The target is gluconokinase from Ahrensia.

Target sequence: MNALTTSPSIIIMGVCGAGKSAIGTALAKSLNYAFVEADDFHSPSNREKMMNGIALTDDDRLPWLDSIAQAALGLRRNGNVPVIACSALKRSYRRILSAKLSGAFFVHLTAERSLLVERLETRQSHFVGVPLLDSQLASLEPLEDSEEGVTLDCSQSLAVITQQAITALKPFMKSA

Starting minibinder sequence: MKTLEEEFAELSREEKLKFLKNMFKNYLGAAKFMKEDGFSDEDVAKIYSEGLENFDYYYDKFLK

Here is the predicted structure of the unmutated complex.
């Protein structure tokens, strides 16, 4: 049993095209939690790399992860619970976030590559697409059984995925 | 809604020490995976330092 009664910070993880922001927004609304878009915290240098299809390095990501954690901690100091849309593709990134946040619950959105490609091709951005997806899939270390979280199929409707996440979260939301 | 510090302050001494031990172990785990992923020694040292600083903060403020 967790010694704290505070609900954990929630991280919606996965590769681009998985619907992290949509699910994160819907989940935060349903729980009366505060939504955080991790991509808002990228440096100008990181944004330029992403627009040009250049993969970010670990050195690029560490300050970004810290900025996300500081924003989330700011919300918690005000009595809010953050729901963070963040790719969080490597175990090290997830452990960094979890350590800084004194615990986190991960929702990993997954789908077949073909679905993700289809979603990205219907977007109107020429600079974020399949090459970035393939880079992210190559980097992805799936959520491990030892990590607190759930893996959900992002091919399902927004409402279904949101409800599945709420159901999986309930044992962790009121731990004493 | 109570903050993390407010909840921590309400824990028994034994529960506070258990929480701090677990918090520090989480930082050690992050550092371990960072080393495995090839983060620089400087970045790994920063994670260790942050873990220690947070441990000392809670210990000094709430456990004396």

All structures and changes in binding here are computer predictions, not laboratory measurements.

## Design 1: E50Q

Q: Binder E50, in helix 3, forms a salt bridge with target K100 but lies near the acidic target D66. What does E50Q do?

A: The design is predicted to bind far more weakly than the start, which remains the incumbent. No reliable pose emerges, so the glutamine's contacts are unknown. The salt bridge probably matters more than any repulsion from D66.

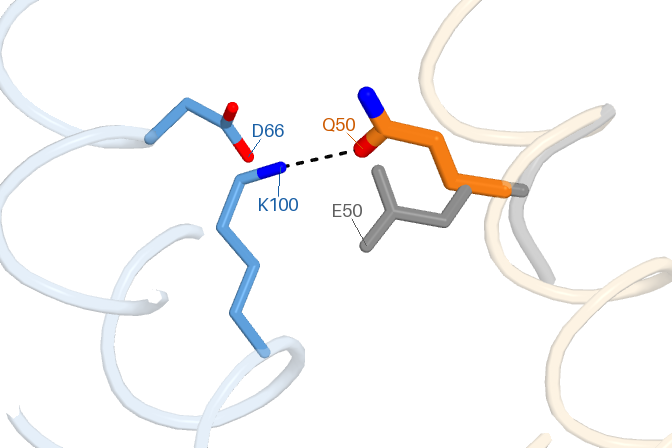
E50Q beside target D66 and K100, with the old side chain gray, the new one orange and target residues blue. Here and below, any dashes link polar atoms that lie close in one sampled model; the text goes by what most predictions agree on, which may be fewer bonds.

## Design 2: N26R

Q: In helix 2, binder N26 rests against target A99. How does N26R fare?

A: Predicted to bind far more tightly, this design becomes the incumbent. The arginine keeps the A99 contact and also reaches target S102 and G103. It forms no salt bridge, so its length may count for more than its charge.

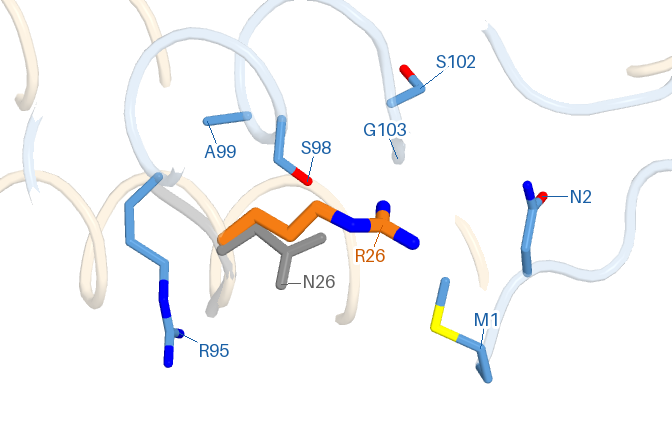
N26R with nearby target residues, including A99, S102 and G103.

## Design 3: F55Y

Q: Binder F55, in helix 3, has no lasting contact with the target. What happens when F55Y adds a hydroxyl?

A: The design is predicted to bind more tightly, and F55Y is carried forward with N26R. The tyrosine has no lasting contact either. Elsewhere, binder M1 trades target G79 for Y33, and binder E7 moves its hydrogen bonding from target T5 to S7. These distant changes do not clearly explain the gain.

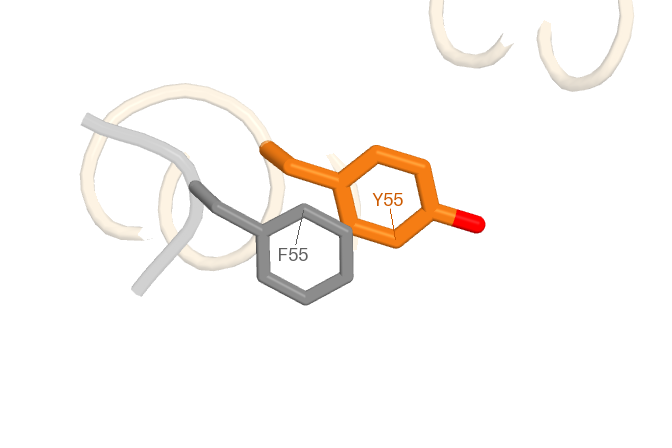
F55Y, with no target residue near enough to draw.

## Design 4: M23Q

Q: Binder M23, in helix 2, only grazes target S102. What follows from M23Q?

A: It is predicted to bind far more weakly than the incumbent, so methionine stays. The glutamine hydrogen-bonds to target S102 and the backbone of target A99, which does not account for the loss. Possibly the nonpolar methionine supports the binder's own packing.

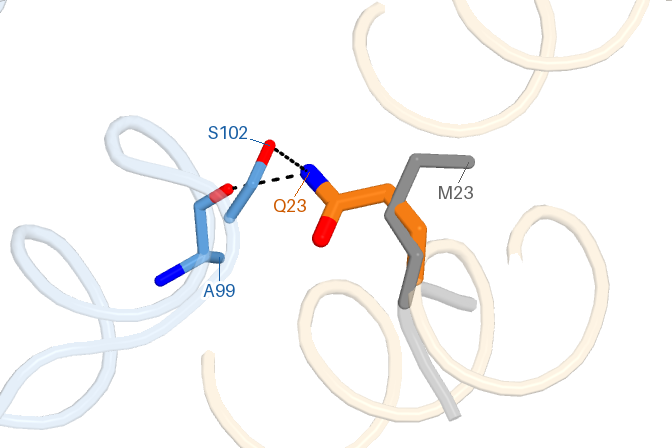
M23Q beside target A99 and S102.

## Design 5: E7L

Q: From helix 1, binder E7 touches target T6, hydrogen-bonds to target S7 and forms a salt bridge with target R76. What is the effect of E7L?

A: The binder is predicted to bind more weakly, and the substitution is dropped. The leucine merely brushes target L4. With neither a charge nor a polar tip, it cannot replace the glutamate's bonds, the likely cause of the loss.

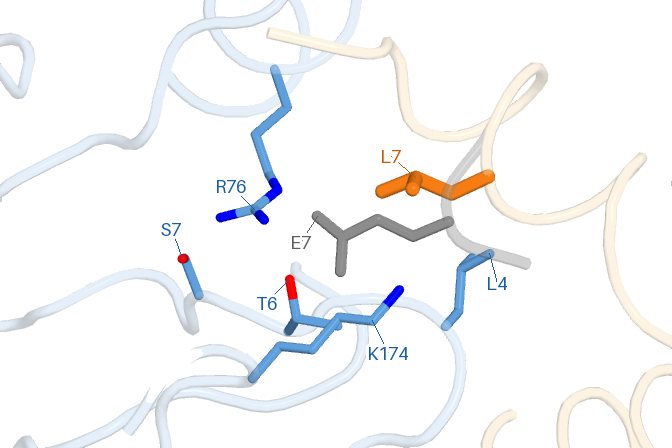
E7L with target residues including L4, T6, S7 and R76.

## Design 6: A30V

Q: Binder A30, in helix 2, sits against target R95 and I96. How does the interface respond to A30V?

A: This design is predicted to bind far more weakly, so alanine is retained. The pose is too uncertain to read contacts from. A branched side chain may crowd a spot where the helix comes close to the target.

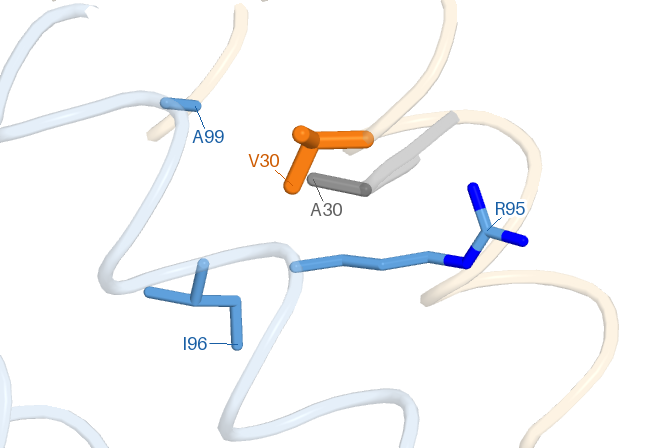
A30V beside target R95, I96 and A99.

## Design 7: D43S

Q: Binder D43, in helix 3, touches target L62 and lies near target D59, another negative charge. What does D43S change?

A: The design is predicted to bind more tightly and takes over as the incumbent. The serine hydrogen-bonds to D59, and the binder settles in a shifted position. Replacing charge repulsion with a hydroxyl that can donate a hydrogen bond probably suits this acidic patch.

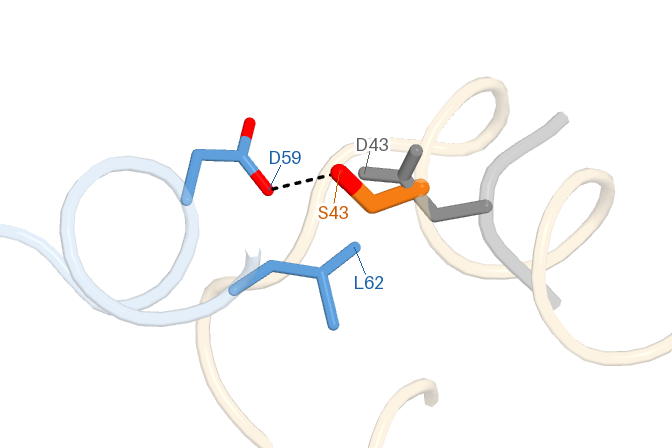
D43S beside target D59 and L62.

## Design 8: L11T

Q: Binder L11, in the loop after helix 1, lies against target A3 and L4. How does L11T turn out?

A: It is predicted to bind more weakly, and the incumbent stands. The threonine hardly reaches target L4, and binder T3 loses its contact with target R77. A shorter, more polar side chain probably covers the target's nonpolar N-terminal residues less well.

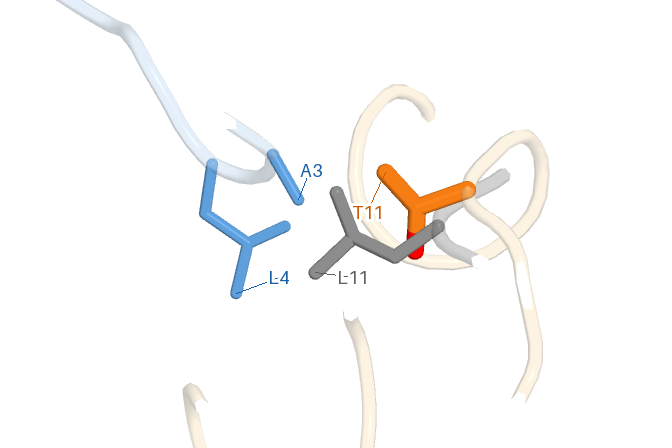
L11T beside target A3 and L4.

## Design 9: T3Y

Q: Binder T3, just before helix 1, contacts target R77. What comes of T3Y?

A: Predicted binding is about the same, so the substitution is not kept. The tyrosine spreads over target L73, R76 and R77 and hydrogen-bonds to the backbone of target L101. Meanwhile, binder E7 loses contacts with target T5 and T6, and binder E50 its packing against target K100. Gains and losses may cancel.

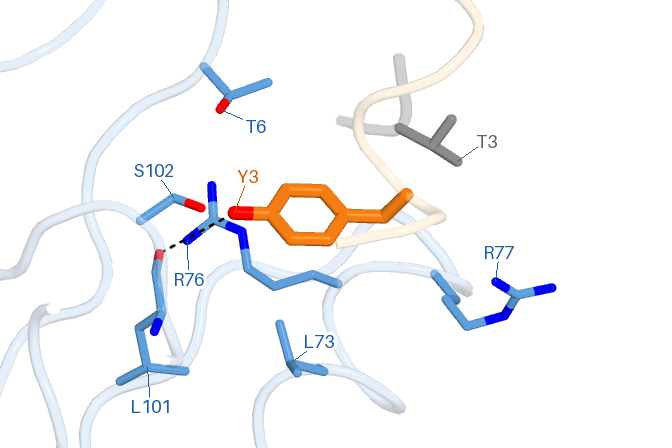
T3Y with target residues including L73, R76, R77 and L101.

## Design 10: Y58F

Q: Binder Y58, in helix 3, makes no consistent target contact. What happens when Y58F removes its hydroxyl?

A: The design is predicted to bind about as tightly as the incumbent, which stays. The phenylalanine also fails to engage the target, suggesting that this hydroxyl matters little to the interface.

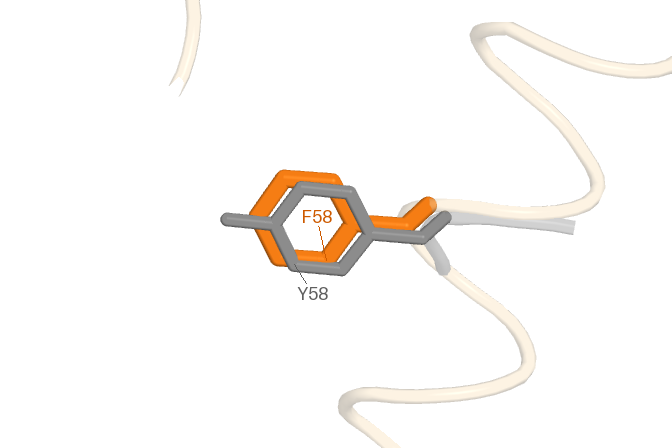
Y58F, with no target residue near enough to draw.

## Design 11: F33Y

Q: In helix 2, binder F33 lies across target R91, S92 and R95. How does F33Y compare?

A: Predicted binding is essentially unchanged, and phenylalanine remains. The tyrosine meets the same residues, so the shared aromatic ring probably does the work.

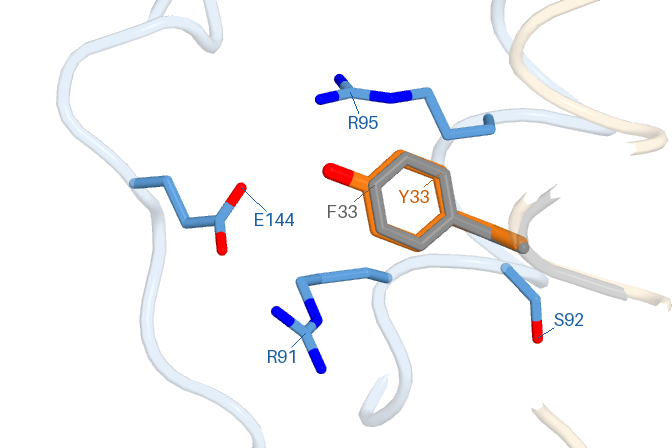
F33Y with target residues including R91, S92 and R95.

## Design 12: F19A

Q: Binder F19, in helix 2, leans on target L4. What does F19A do?

A: The design is predicted to bind about as well as the incumbent and does not replace it. The alanine gives up that contact and only skims target M1. The ring appears to contribute little.

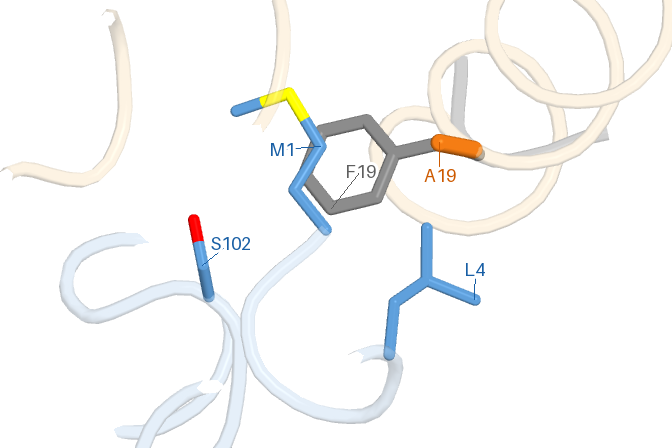
F19A beside target M1, L4 and S102.

## Design 13: D37E

Q: Binder D37, in the loop between helices 2 and 3, hydrogen-bonds to target S92 near the acidic target D58 and E141. What is the result of D37E?

A: Predicted to bind far more weakly, the design is set aside. The glutamate still bonds to S92 and remains near E141, but binder G38 loses its backbone hydrogen bond to target D58. The extra methylene may disturb the loop's fit even though the charge is conserved.

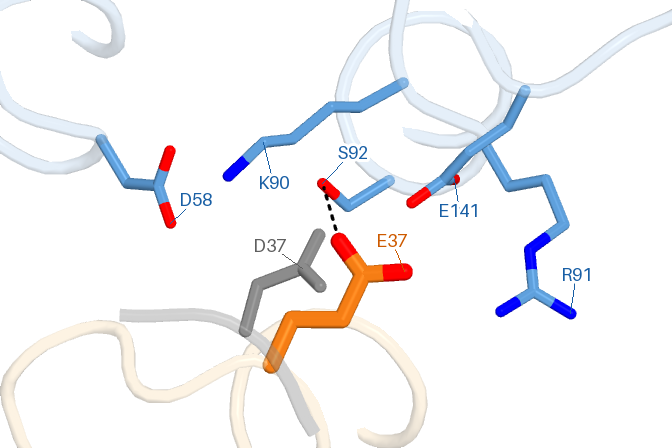
D37E with target residues including D58, S92 and E141.

## Design 14: S40Y

Q: In the same loop, binder S40 hydrogen-bonds to target D59 through both backbone and side chain. How does S40Y fare?

A: The binder is predicted to bind far more weakly, so serine stays. The tyrosine finds no stable partner and the pose moves, costing binder G38 its bond to target D58 and binder I47 its contact with target L62. Tyrosine's hydroxyl probably sits too far from the backbone to stand in for serine's.

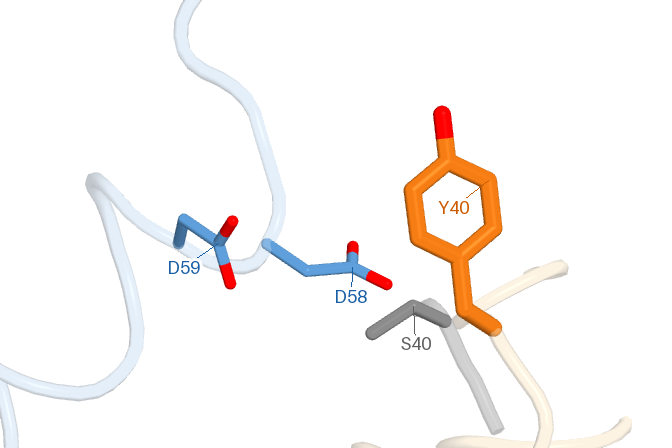
S40Y beside target D58 and D59.

## Design 15: F19V

Q: Binder F19 still rests on target L4 in the incumbent. What about F19V?

A: Predicted binding hardly changes, and the incumbent holds. The valine makes only glancing contact with target A3. As with alanine, the result suggests that this helix 2 position does not need a large ring.

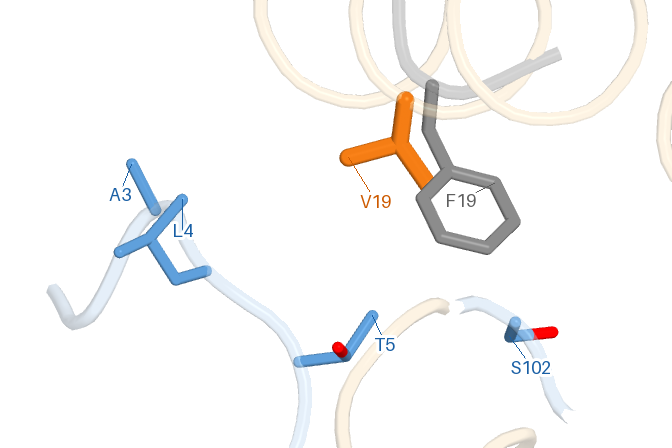
F19V with target residues including A3 and L4.

## Design 16: E36K

Q: Binder E36, at the end of helix 2, lightly touches target R91. What happens when E36K reverses its charge?

A: The design is predicted to bind much as before and is not carried forward. The lysine has no persistent target contact. This position is probably too peripheral for its charge to matter.

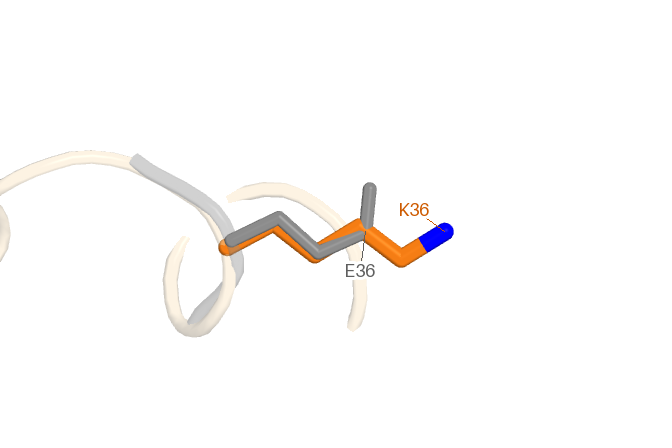
E36K, with no target residue near enough to draw.

## Design 17: A30L

Q: Binder A30 still faces target R95 and I96 from helix 2. What does A30L bring?

A: It is predicted to bind far more weakly, leaving the incumbent in place. The leucine touches the same residues, and binder D37 gains a salt bridge with target K90. However, binder G38 and I47 lose their contacts with target D58 and L62, respectively. Together with A30V, this suggests that extra bulk here disrupts the surrounding fit.

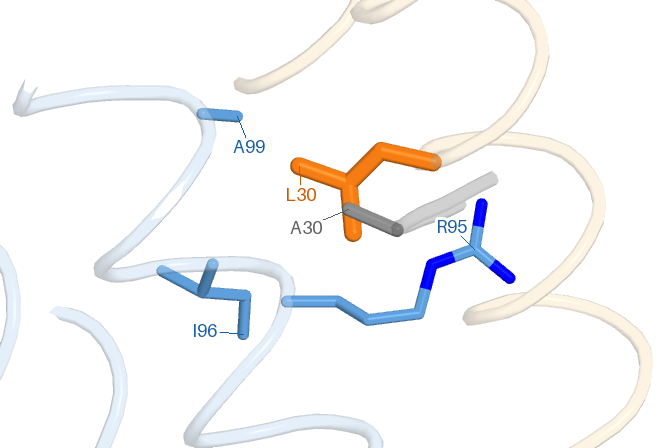
A30L beside target R95, I96 and A99.

## The final design

Q: Which design is best overall?

A: Design 7, which combines N26R, F55Y and D43S. It is predicted to bind far more tightly than the start, and its interface is modelled with confidence.

Final sequence: MKTLEEEFAELSREEKLKFLKNMFKRYLGAAKFMKEDGFSDESVAKIYSEGLENYDYYYDKFLK

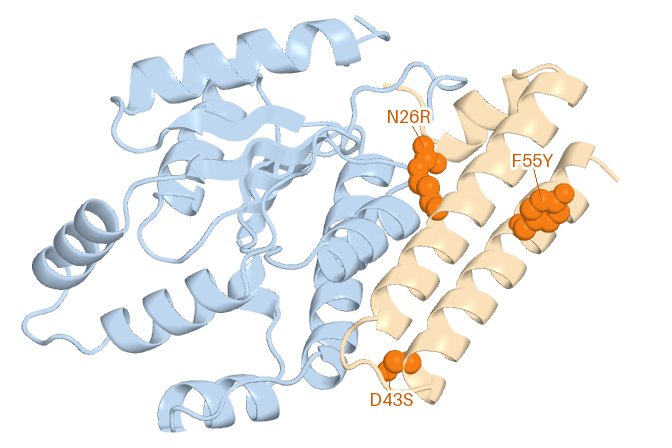
The final complex, with the target pale blue, the binder pale orange and the side chains that differ from the start as orange spheres.

Q: What does this target want from a binder?

A: Along binder helix 2, the predictions favor a long arginine at 26 reaching target A99, S102 and G103, a small alanine at 30 against target R95 and I96, and methionine over glutamine at 23. Either phenylalanine or tyrosine serves at 33. Binder M34, F39 and I47 provide nonpolar packing around target L62, Y93 and I96, though no substitution tests them.

Near target D58 and D59, the predictions favor serines at binder positions 40 and 43 as short hydrogen-bond donors, with aspartate at 37 bonding to target S92. They also favor glutamate at binder position 50, opposite target K100, and binder E7 and L11 along the target's N-terminus. Tyrosine is preferred at binder position 55 for reasons that remain unclear.

The changes to avoid, by these predictions, are added bulk at binder positions 30, 37 or 40, a negative charge at 43, and loss of the glutamates at 7 or 50. The substitutions tried at 3, 19, 36 and 58 make little difference, and new contacts alone do not ensure tighter predicted binding.